User: How can a nanobody grip a largely helical surface where acidic and basic side chains lie among hydrophobic ones? The target is a DUF6378 domain-containing protein.

Target sequence: MSGETMLRHAASVVAERRKIYGEPAAAMAVVARRWSITLGRPITPAEVVLCLIDLKLARLGHDPKHQDSILDIAGYAAVLQEVGR

Starting nanobody: EVQLVESGGGLVQPGGSLRLSCAASGFEIELYNMYWVRQAPGKGLEWVSEIAYYDGSTKYPQSVRGRFTISRDNAKNTLYLQMNSLRPEDTAVYYCAKKLPGSWFSDFSGGPLVRGQGTLVTVSS

A model of the two together, with the target as the first chain:
């Protein structure tokens, strides 16, 4: 499967999620506030996204060909860019 | 807006064949896993085929394997189900489907199915 096809799919999913669930930056900020309470220290939206990527990397450690995890990393990389704006 | 419109159903005798079509709009089918599911009278939804976006590989449950073939024409944005050697137990409303994405925190590939209005297939003598 072409990496370009995977990237196009990830872009399409990001667009569809935005339509259904709103801006990803707002969603990550909500989790950052909750995690800041849970952990007792400030957690940023970017740190939330990086932790979500880490979960997918852990899955890939067991199966490097797991396509859903590869797709999720591409999508979260796009989200990471958006929370930094 | 995502729309899926199934067609090609009808009455057919046991052992016959039908080809179902699904016209998709609002998204590019080549970029998504696509599914056919069916619902027999009084029963729940049963998965009958899947075509994967990443390599075009296909999957079928044992009940239809060797008889049904999922395919797509990406230029026409259309999904197909070729059904051969039809049996009375294949009588159902057939739907094509794709998954809606789950929330920003779920797998990008997961989510509930969106399906069309369905097309009725009746297999009877």
């Amino acid at each position: 499967m072409s990496g370009e096809t995977m990237l196009r799919h990830a872009a399409s999913v990001v667009a569809e999620r935005r339509k259904i669930y709103g801006e990803p930056a707002a969603a990550m900020a909500v989790v950052a506030r909750r995690w800041s309470i849970t952990l007792g220290r400030p957690i940023t939206p970017a740190e939330v996204v990086l932790c979500l990527i880490d979960l997918k990397l852990a899955r890939l450690g067991h199966d490097p060909k797991h396509q859903d995890s590869i797709l999720d990393i591409a999508g979260y990389a796009a989200v990471l860019q958006e929370v930094g704006r | 807006e995502v729309q899926l419109v199934e067609s090609g159903g009808g009455l057919v005798q046991p052992g016959g064949s039908l080809r179902l079509s699904c016209a998709a709009s609002g998204f590019e089918i080549e970029l998504y896993n696509m599914y056919w599911v069916r619902q027999a009278p009084g029963k729940g939804l049963e998965w009958v085929s899947e075509i994967a976006y990443y390599d075009g590989s296909t999957k079928y449950p044992q009940s239809v394997r060797g008889r049904f073939t999922i395919s797509r024409d990406n230029a026409k944005n259309t999904l197909y189900l070729q059904m051969n050697s039809l049996r009375p137990e294949d009588t159902a409303v057939y739907y094509c489907a794709k998954k809606l994405p789950g929330s920003w925190f779920s797998d990008f590939s997961g989510g509930p199915l969106v399906r069309g209005q369905g097309t009725l297939v009746t297999v009877s003598s």

Model: It has to cover nonpolar surface without burying charges that lack partners. All structures and binding effects here are predicted, not measured. Numbering runs sequentially along each chain, with no antibody scheme. Swaps are always in the binder, and the residues it touches are the target's.

User: What does Y54I/P101R/W104M do?

Model: Tyr54 in CDR2 touches target Met1 and Gln67. In CDR3, Pro101 lies against target Glu16, Arg17 and Ile20, and Trp104 nestles among Val14, Arg17, Arg18, Pro24, Ala27 and Val79. Predicted affinity falls. No reliable pose emerges, so the lost tryptophan is only one suspect.

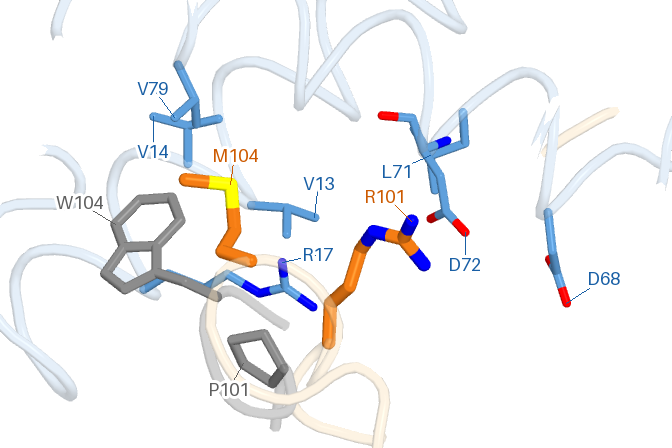
W104M and P101R laid onto the earlier pose, with old side chains gray, new ones orange and target residues, including Val14 and Arg17, blue. Throughout, dashed lines are the polar contacts of just the one model drawn; the text goes by what most predictions agree on, which may be fewer bonds.

User: And Y32D/W104I/S109Y?

Model: Besides Trp104, this replaces CDR1's Tyr32, which touches target His9 and hydrogen-bonds to Ser12 and Glu16, and CDR3's Ser109, which bonds to Asp68. The variant is predicted to destabilize the complex. Its pose is uncertain, though Asp32 might repel target Glu16.

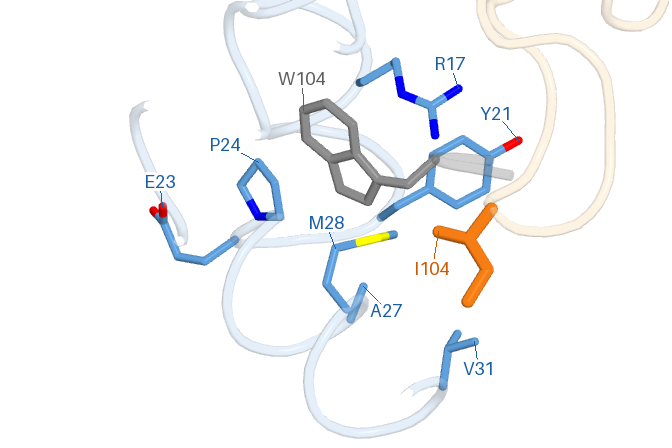
W104I near target Arg17, Pro24 and Ala27.

User: What about L31W/Y32R?

Model: Leu31 in CDR1 rests on target Arg8 and His9, beside Tyr32's bonds to Ser12 and Glu16. Predicted affinity rises, making this the best design so far. Trp31 covers target Thr5 and Arg8, while Arg32 bonds to Ser12 and forms a salt bridge with Glu16. The broader ring, the charge pair or both may help.

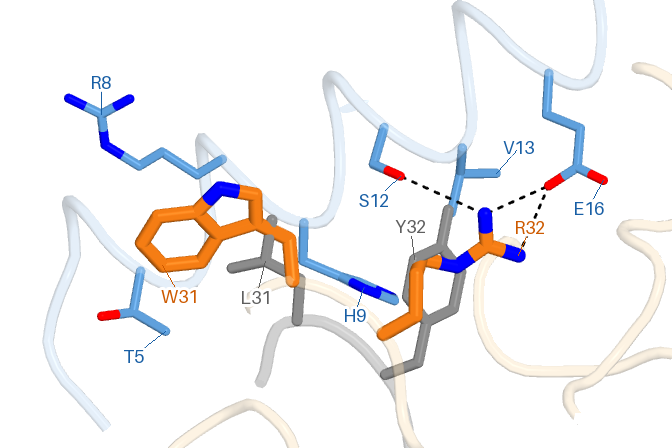
L31W and Y32R beside target Thr5, Arg8, Ser12 and Glu16.

User: How does W104Y fare?

Model: Trp104 fills the pocket lined by target Val14, Ala27 and Val79. Predicted affinity decreases. Tyrosine reaches target Tyr21 and Met28 but loses Val14, Arg18 and Ala27, and binder Asp107 loses its salt bridge to Lys56. The smaller, more polar ring probably fits less well.

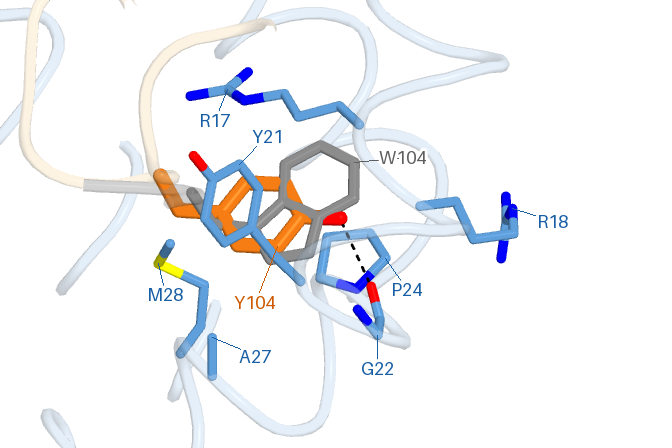
W104Y among target Arg18, Tyr21, Ala27 and Met28.

User: And S103D?

Model: Ser103 in CDR3 touches target Tyr21 and has a backbone hydrogen bond to Arg17. The swap is predicted to be advantageous and is kept. The contacts are unchanged and do not explain it, though attraction to nearby target arginines might.

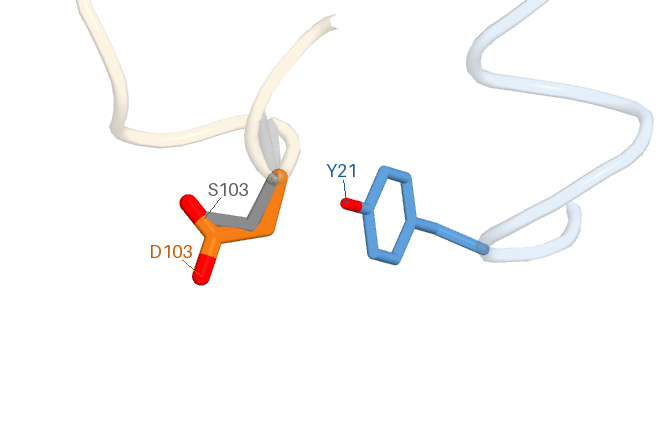
S103D beside target Tyr21.

User: What happens with F27K/R32L?

Model: Phe27 in CDR1 has no lasting contact, whereas Arg32 pairs with target Glu16. Predicted affinity falls sharply. Lys27 picks up target Ser12 and Glu16, while Leu32 only grazes His9 and Ser12. A salt bridge from another position apparently does not compensate, though either swap could be responsible.

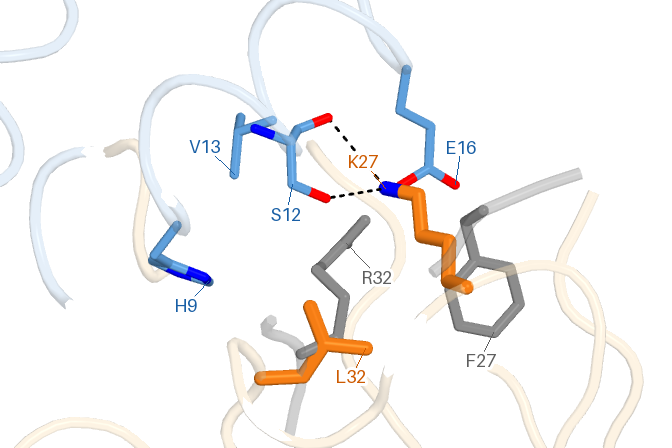
F27K and R32L near target His9, Ser12 and Glu16.

User: And W31R?

Model: Trp31 leans on target Arg8, with a backbone bond to His9. The swap is predicted to be severely damaging. The backbone bond survives, but Arg31 puts a positive charge beside target Arg8, probably replacing packing with repulsion.

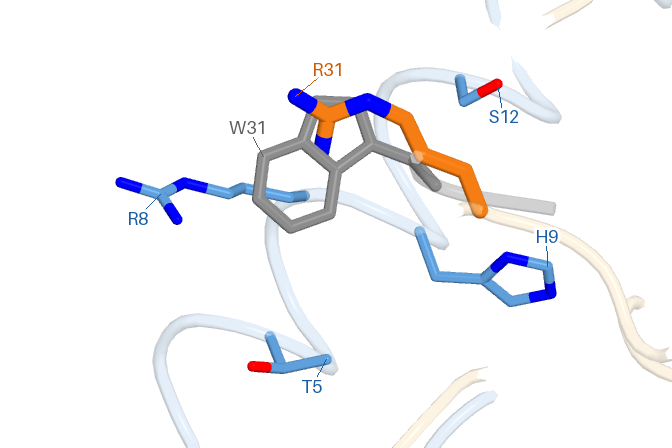
W31R beside target Arg8 and His9.

User: What about Y54A?

Model: Tyr54 now touches just target Met1. The swap is predicted to stabilize the complex and is carried forward. Alanine keeps that contact, and binder Asp107 gains a salt bridge to Arg59. The ring may be awkward bulk beside the target's N-terminus.

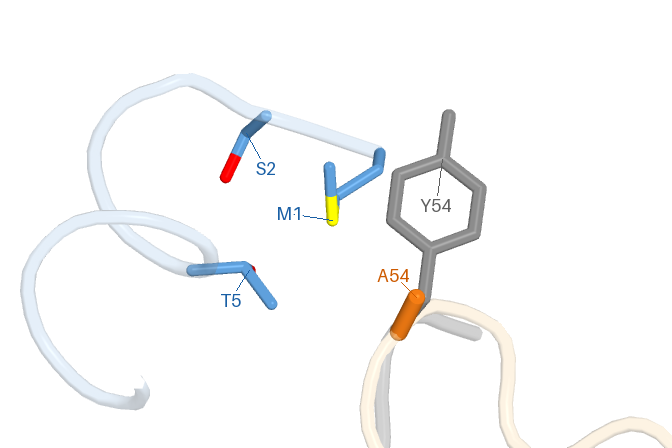
Y54A near target Met1, Ser2 and Thr5.

User: What does W31L/R32Y/A54Y do?

Model: It restores the starting residues where Trp31 meets target Arg8, Arg32 meets Ser12 and Glu16, and Ala54 meets Met1. Predicted affinity decreases greatly. Leu31 still touches Arg8, Tyr32 offers Glu16 a hydrogen bond without a countercharge, and Tyr54 merely brushes the target. The lost salt bridge plausibly contributes.

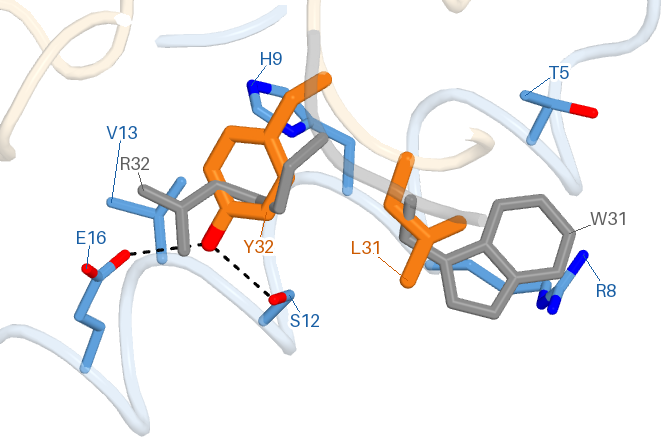
W31L and R32Y near target Arg8, Ser12 and Glu16.

User: And G102V/F108Y?

Model: In CDR3, Gly102 has a backbone bond to target Arg17, and Phe108 sits among Val13, Arg17, Leu71, Asp72, Gly75 and Tyr76. The pair is predicted to destabilize the complex strongly. Tyr108's packing shrinks to Val13 and Leu71, and Val102's backbone bonds to Tyr21 instead. The hydroxyl may fit poorly, or valine may distort the loop.

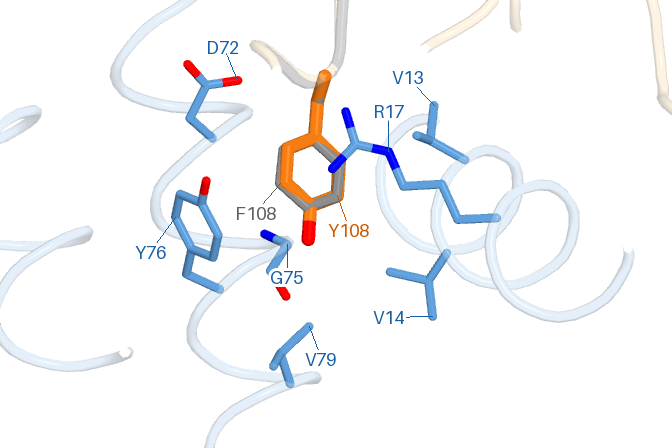
F108Y among target Val13, Arg17, Gly75 and Tyr76.

User: How about R32H/P101H/S109H?

Model: Arg32 pairs with target Glu16, Pro101 contacts Glu16, Arg17 and Ile20, and Ser109 bonds to Asp68. Predicted affinity falls steeply. His32 keeps Ser12 but lacks the salt bridge, His101 shifts to Val13, and His109 bonds to Asp72. Mostly neutral histidine is probably a poor substitute for arginine, though the effects cannot be separated.

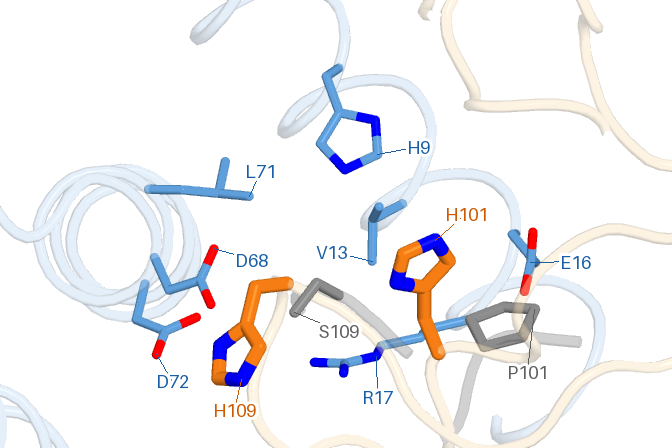
P101H and S109H near target Val13, Arg17, Asp68 and Asp72.

User: And F105M/D107S/S109R?

Model: Phe105 in CDR3 covers target Ala27, Met28 and Val31. Asp107 pairs with target Lys56 and Arg59 but lies near Asp72, and Ser109 bonds to Asp68. The variant is predicted to be very damaging. Without a dependable pose, lost aromatic packing is only a guess at the cause.

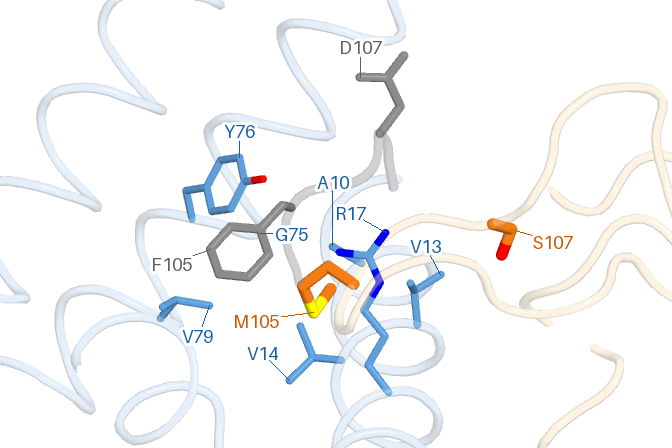
F105M and D107S laid onto the earlier pose, with target Val13, Arg17 and Tyr76.

User: What does N33D/L100E/D107P do?

Model: Asn33 in CDR1 has no persistent contact, Leu100 in CDR3 skims target Glu16 and Ile20, and Asp107 sits by Lys56, Arg59 and Asp72. Predicted affinity rises sharply, and all three swaps are kept. Neither Asp33 nor Glu100 steadily touches the target, while Pro107 gives up the salt bridges but retains a backbone bond to Arg17. Relieving repulsion from target Asp72 may help, as may longer-range effects of the new charges.

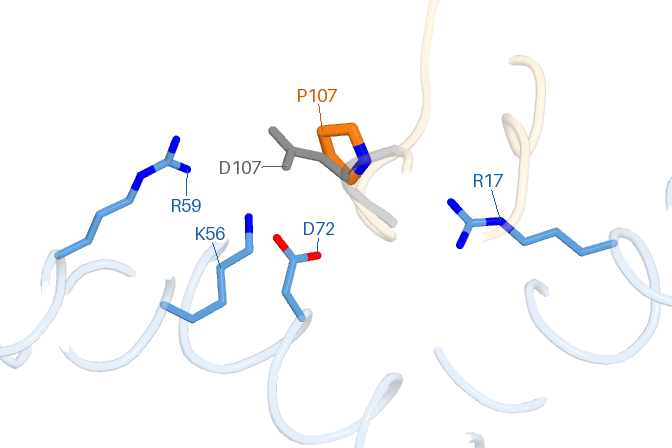
D107P near target Arg17, Lys56, Arg59 and Asp72.

User: And D103S?

Model: Asp103 touches target Tyr21, with a backbone bond to Arg17. Predicted affinity decreases. Serine keeps these contacts, which again suggests that the negative charge is useful.

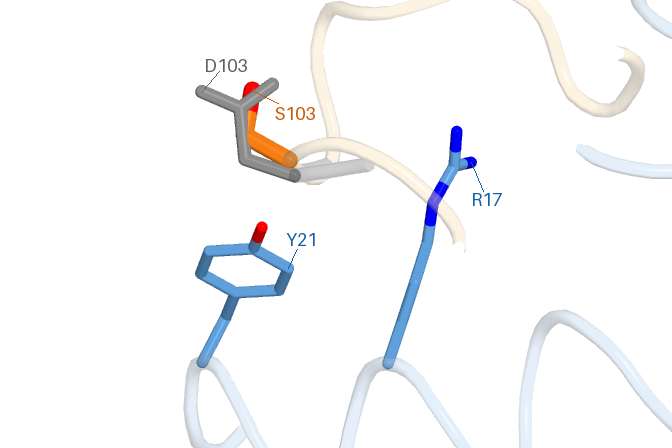
D103S beside target Arg17 and Tyr21.

User: What about G102S?

Model: Gly102 meets target Arg17 through its backbone. The swap is predicted to be damaging. That bond persists, but binder Gly26 loses target Lys19, and Phe105 loses Leu52. The loop may prefer a shape that glycine adopts more easily.

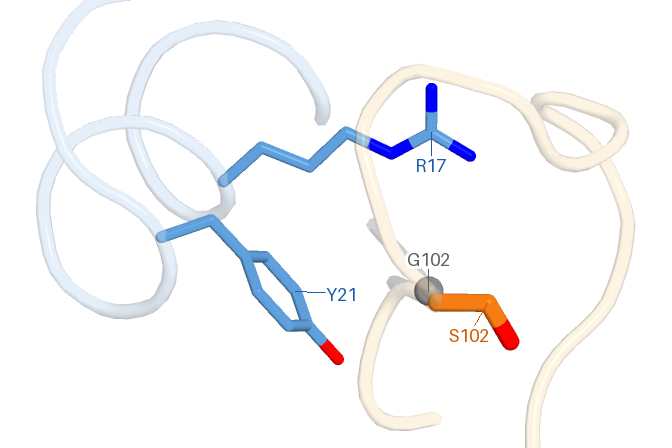
G102S beside target Arg17 and Tyr21.

User: How does W31L/A54Y fare?

Model: Trp31 covers target Thr5 and Arg8, and Ala54 touches Met1. Predicted affinity falls. Leu31 trades Thr5 for Ser12, while Tyr54 adds a hydrogen bond to Met1's backbone. That bond seemingly cannot offset the smaller side chain at 31 or the bulk at 54.

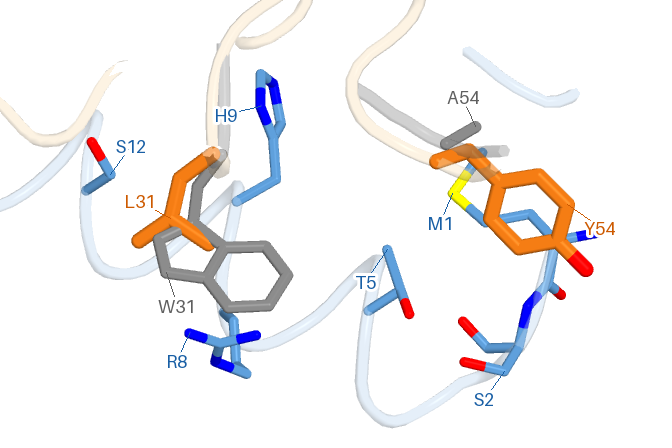
W31L and A54Y near target Met1, Thr5, Arg8 and Ser12.

User: And P107G?

Model: Pro107 has a backbone bond to target Arg17. The swap is predicted to be tolerated, with little change, so proline stays. Glycine keeps the bond, suggesting that proline's rigidity is not what matters here.

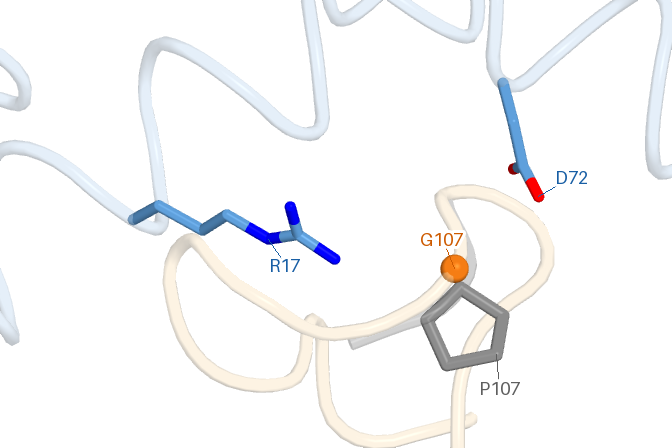
P107G near target Arg17 and Asp72.

User: What about R32Y/A54Y?

Model: Arg32 engages target Ser12 and Glu16, and Ala54 touches Met1. Predicted affinity decreases sharply. Tyr32 spreads over His9, Ser12 and Val13 and hydrogen-bonds to Glu16 without a salt bridge, while Tyr54 just grazes Thr5. Since W31L/A54Y costs less, Arg32 probably matters more than Trp31.

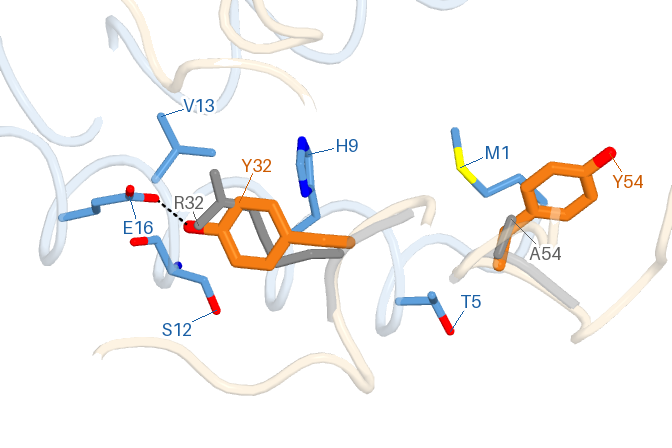
R32Y and A54Y near target Thr5, His9, Ser12 and Glu16.

User: And A54T?

Model: Ala54 rests against target Met1. Predicted affinity is about unchanged, and alanine stays. Threonine makes the same contact, so there seems to be room for a modest side chain.

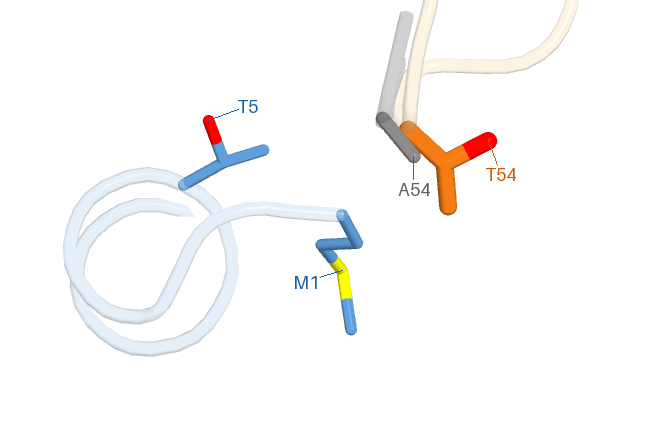
A54T beside target Met1 and Thr5.

User: Which design is best overall?

Model: It carries L31W/Y32R/N33D/Y54A/L100E/S103D/D107P, and its predicted affinity is far above the starting nanobody's.

Final sequence: EVQLVESGGGLVQPGGSLRLSCAASGFEIEWRDMYWVRQAPGKGLEWVSEIAYADGSTKYPQSVRGRFTISRDNAKNTLYLQMNSLRPEDTAVYYCAKKEPGDWFSPFSGGPLVRGQGTLVTVSS

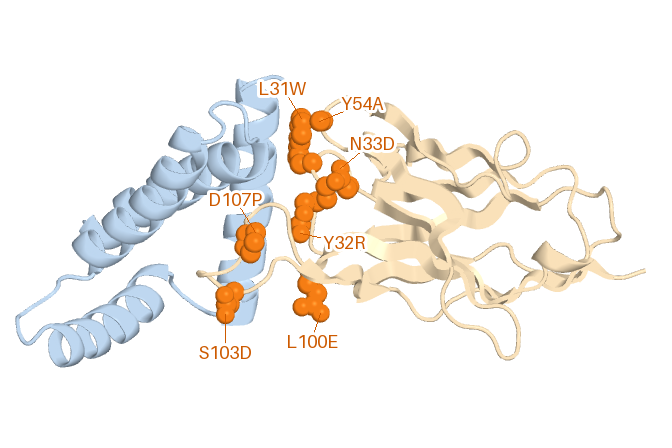
The final complex, with the target pale blue, the binder pale orange and side chains that differ from the start as orange spheres.

User: What does this target want from a binder?

Model: The predictions favor an aromatic CDR3 core: Trp104 in the pocket around target Val14, Ala27 and Val79, Phe105 against Met28 and Val31, and Phe108 against Val13, Leu71 and Tyr76. Of these, only Trp104 is tested alone. The surrounding loop holds target Arg17 through backbone hydrogen bonds, with glycine favored at binder position 102, aspartate at 103, and proline or glycine serving equally at 107.

Along the target's first helix, they favor a broad, uncharged ring at binder position 31, a positive Arg32 joining Lys98 opposite target Glu16, and a small residue at 54. They argue against a positive charge facing target Arg8, smaller side chains at binder position 104, tyrosine at 54 and, from combined swaps, giving up the charge at 32.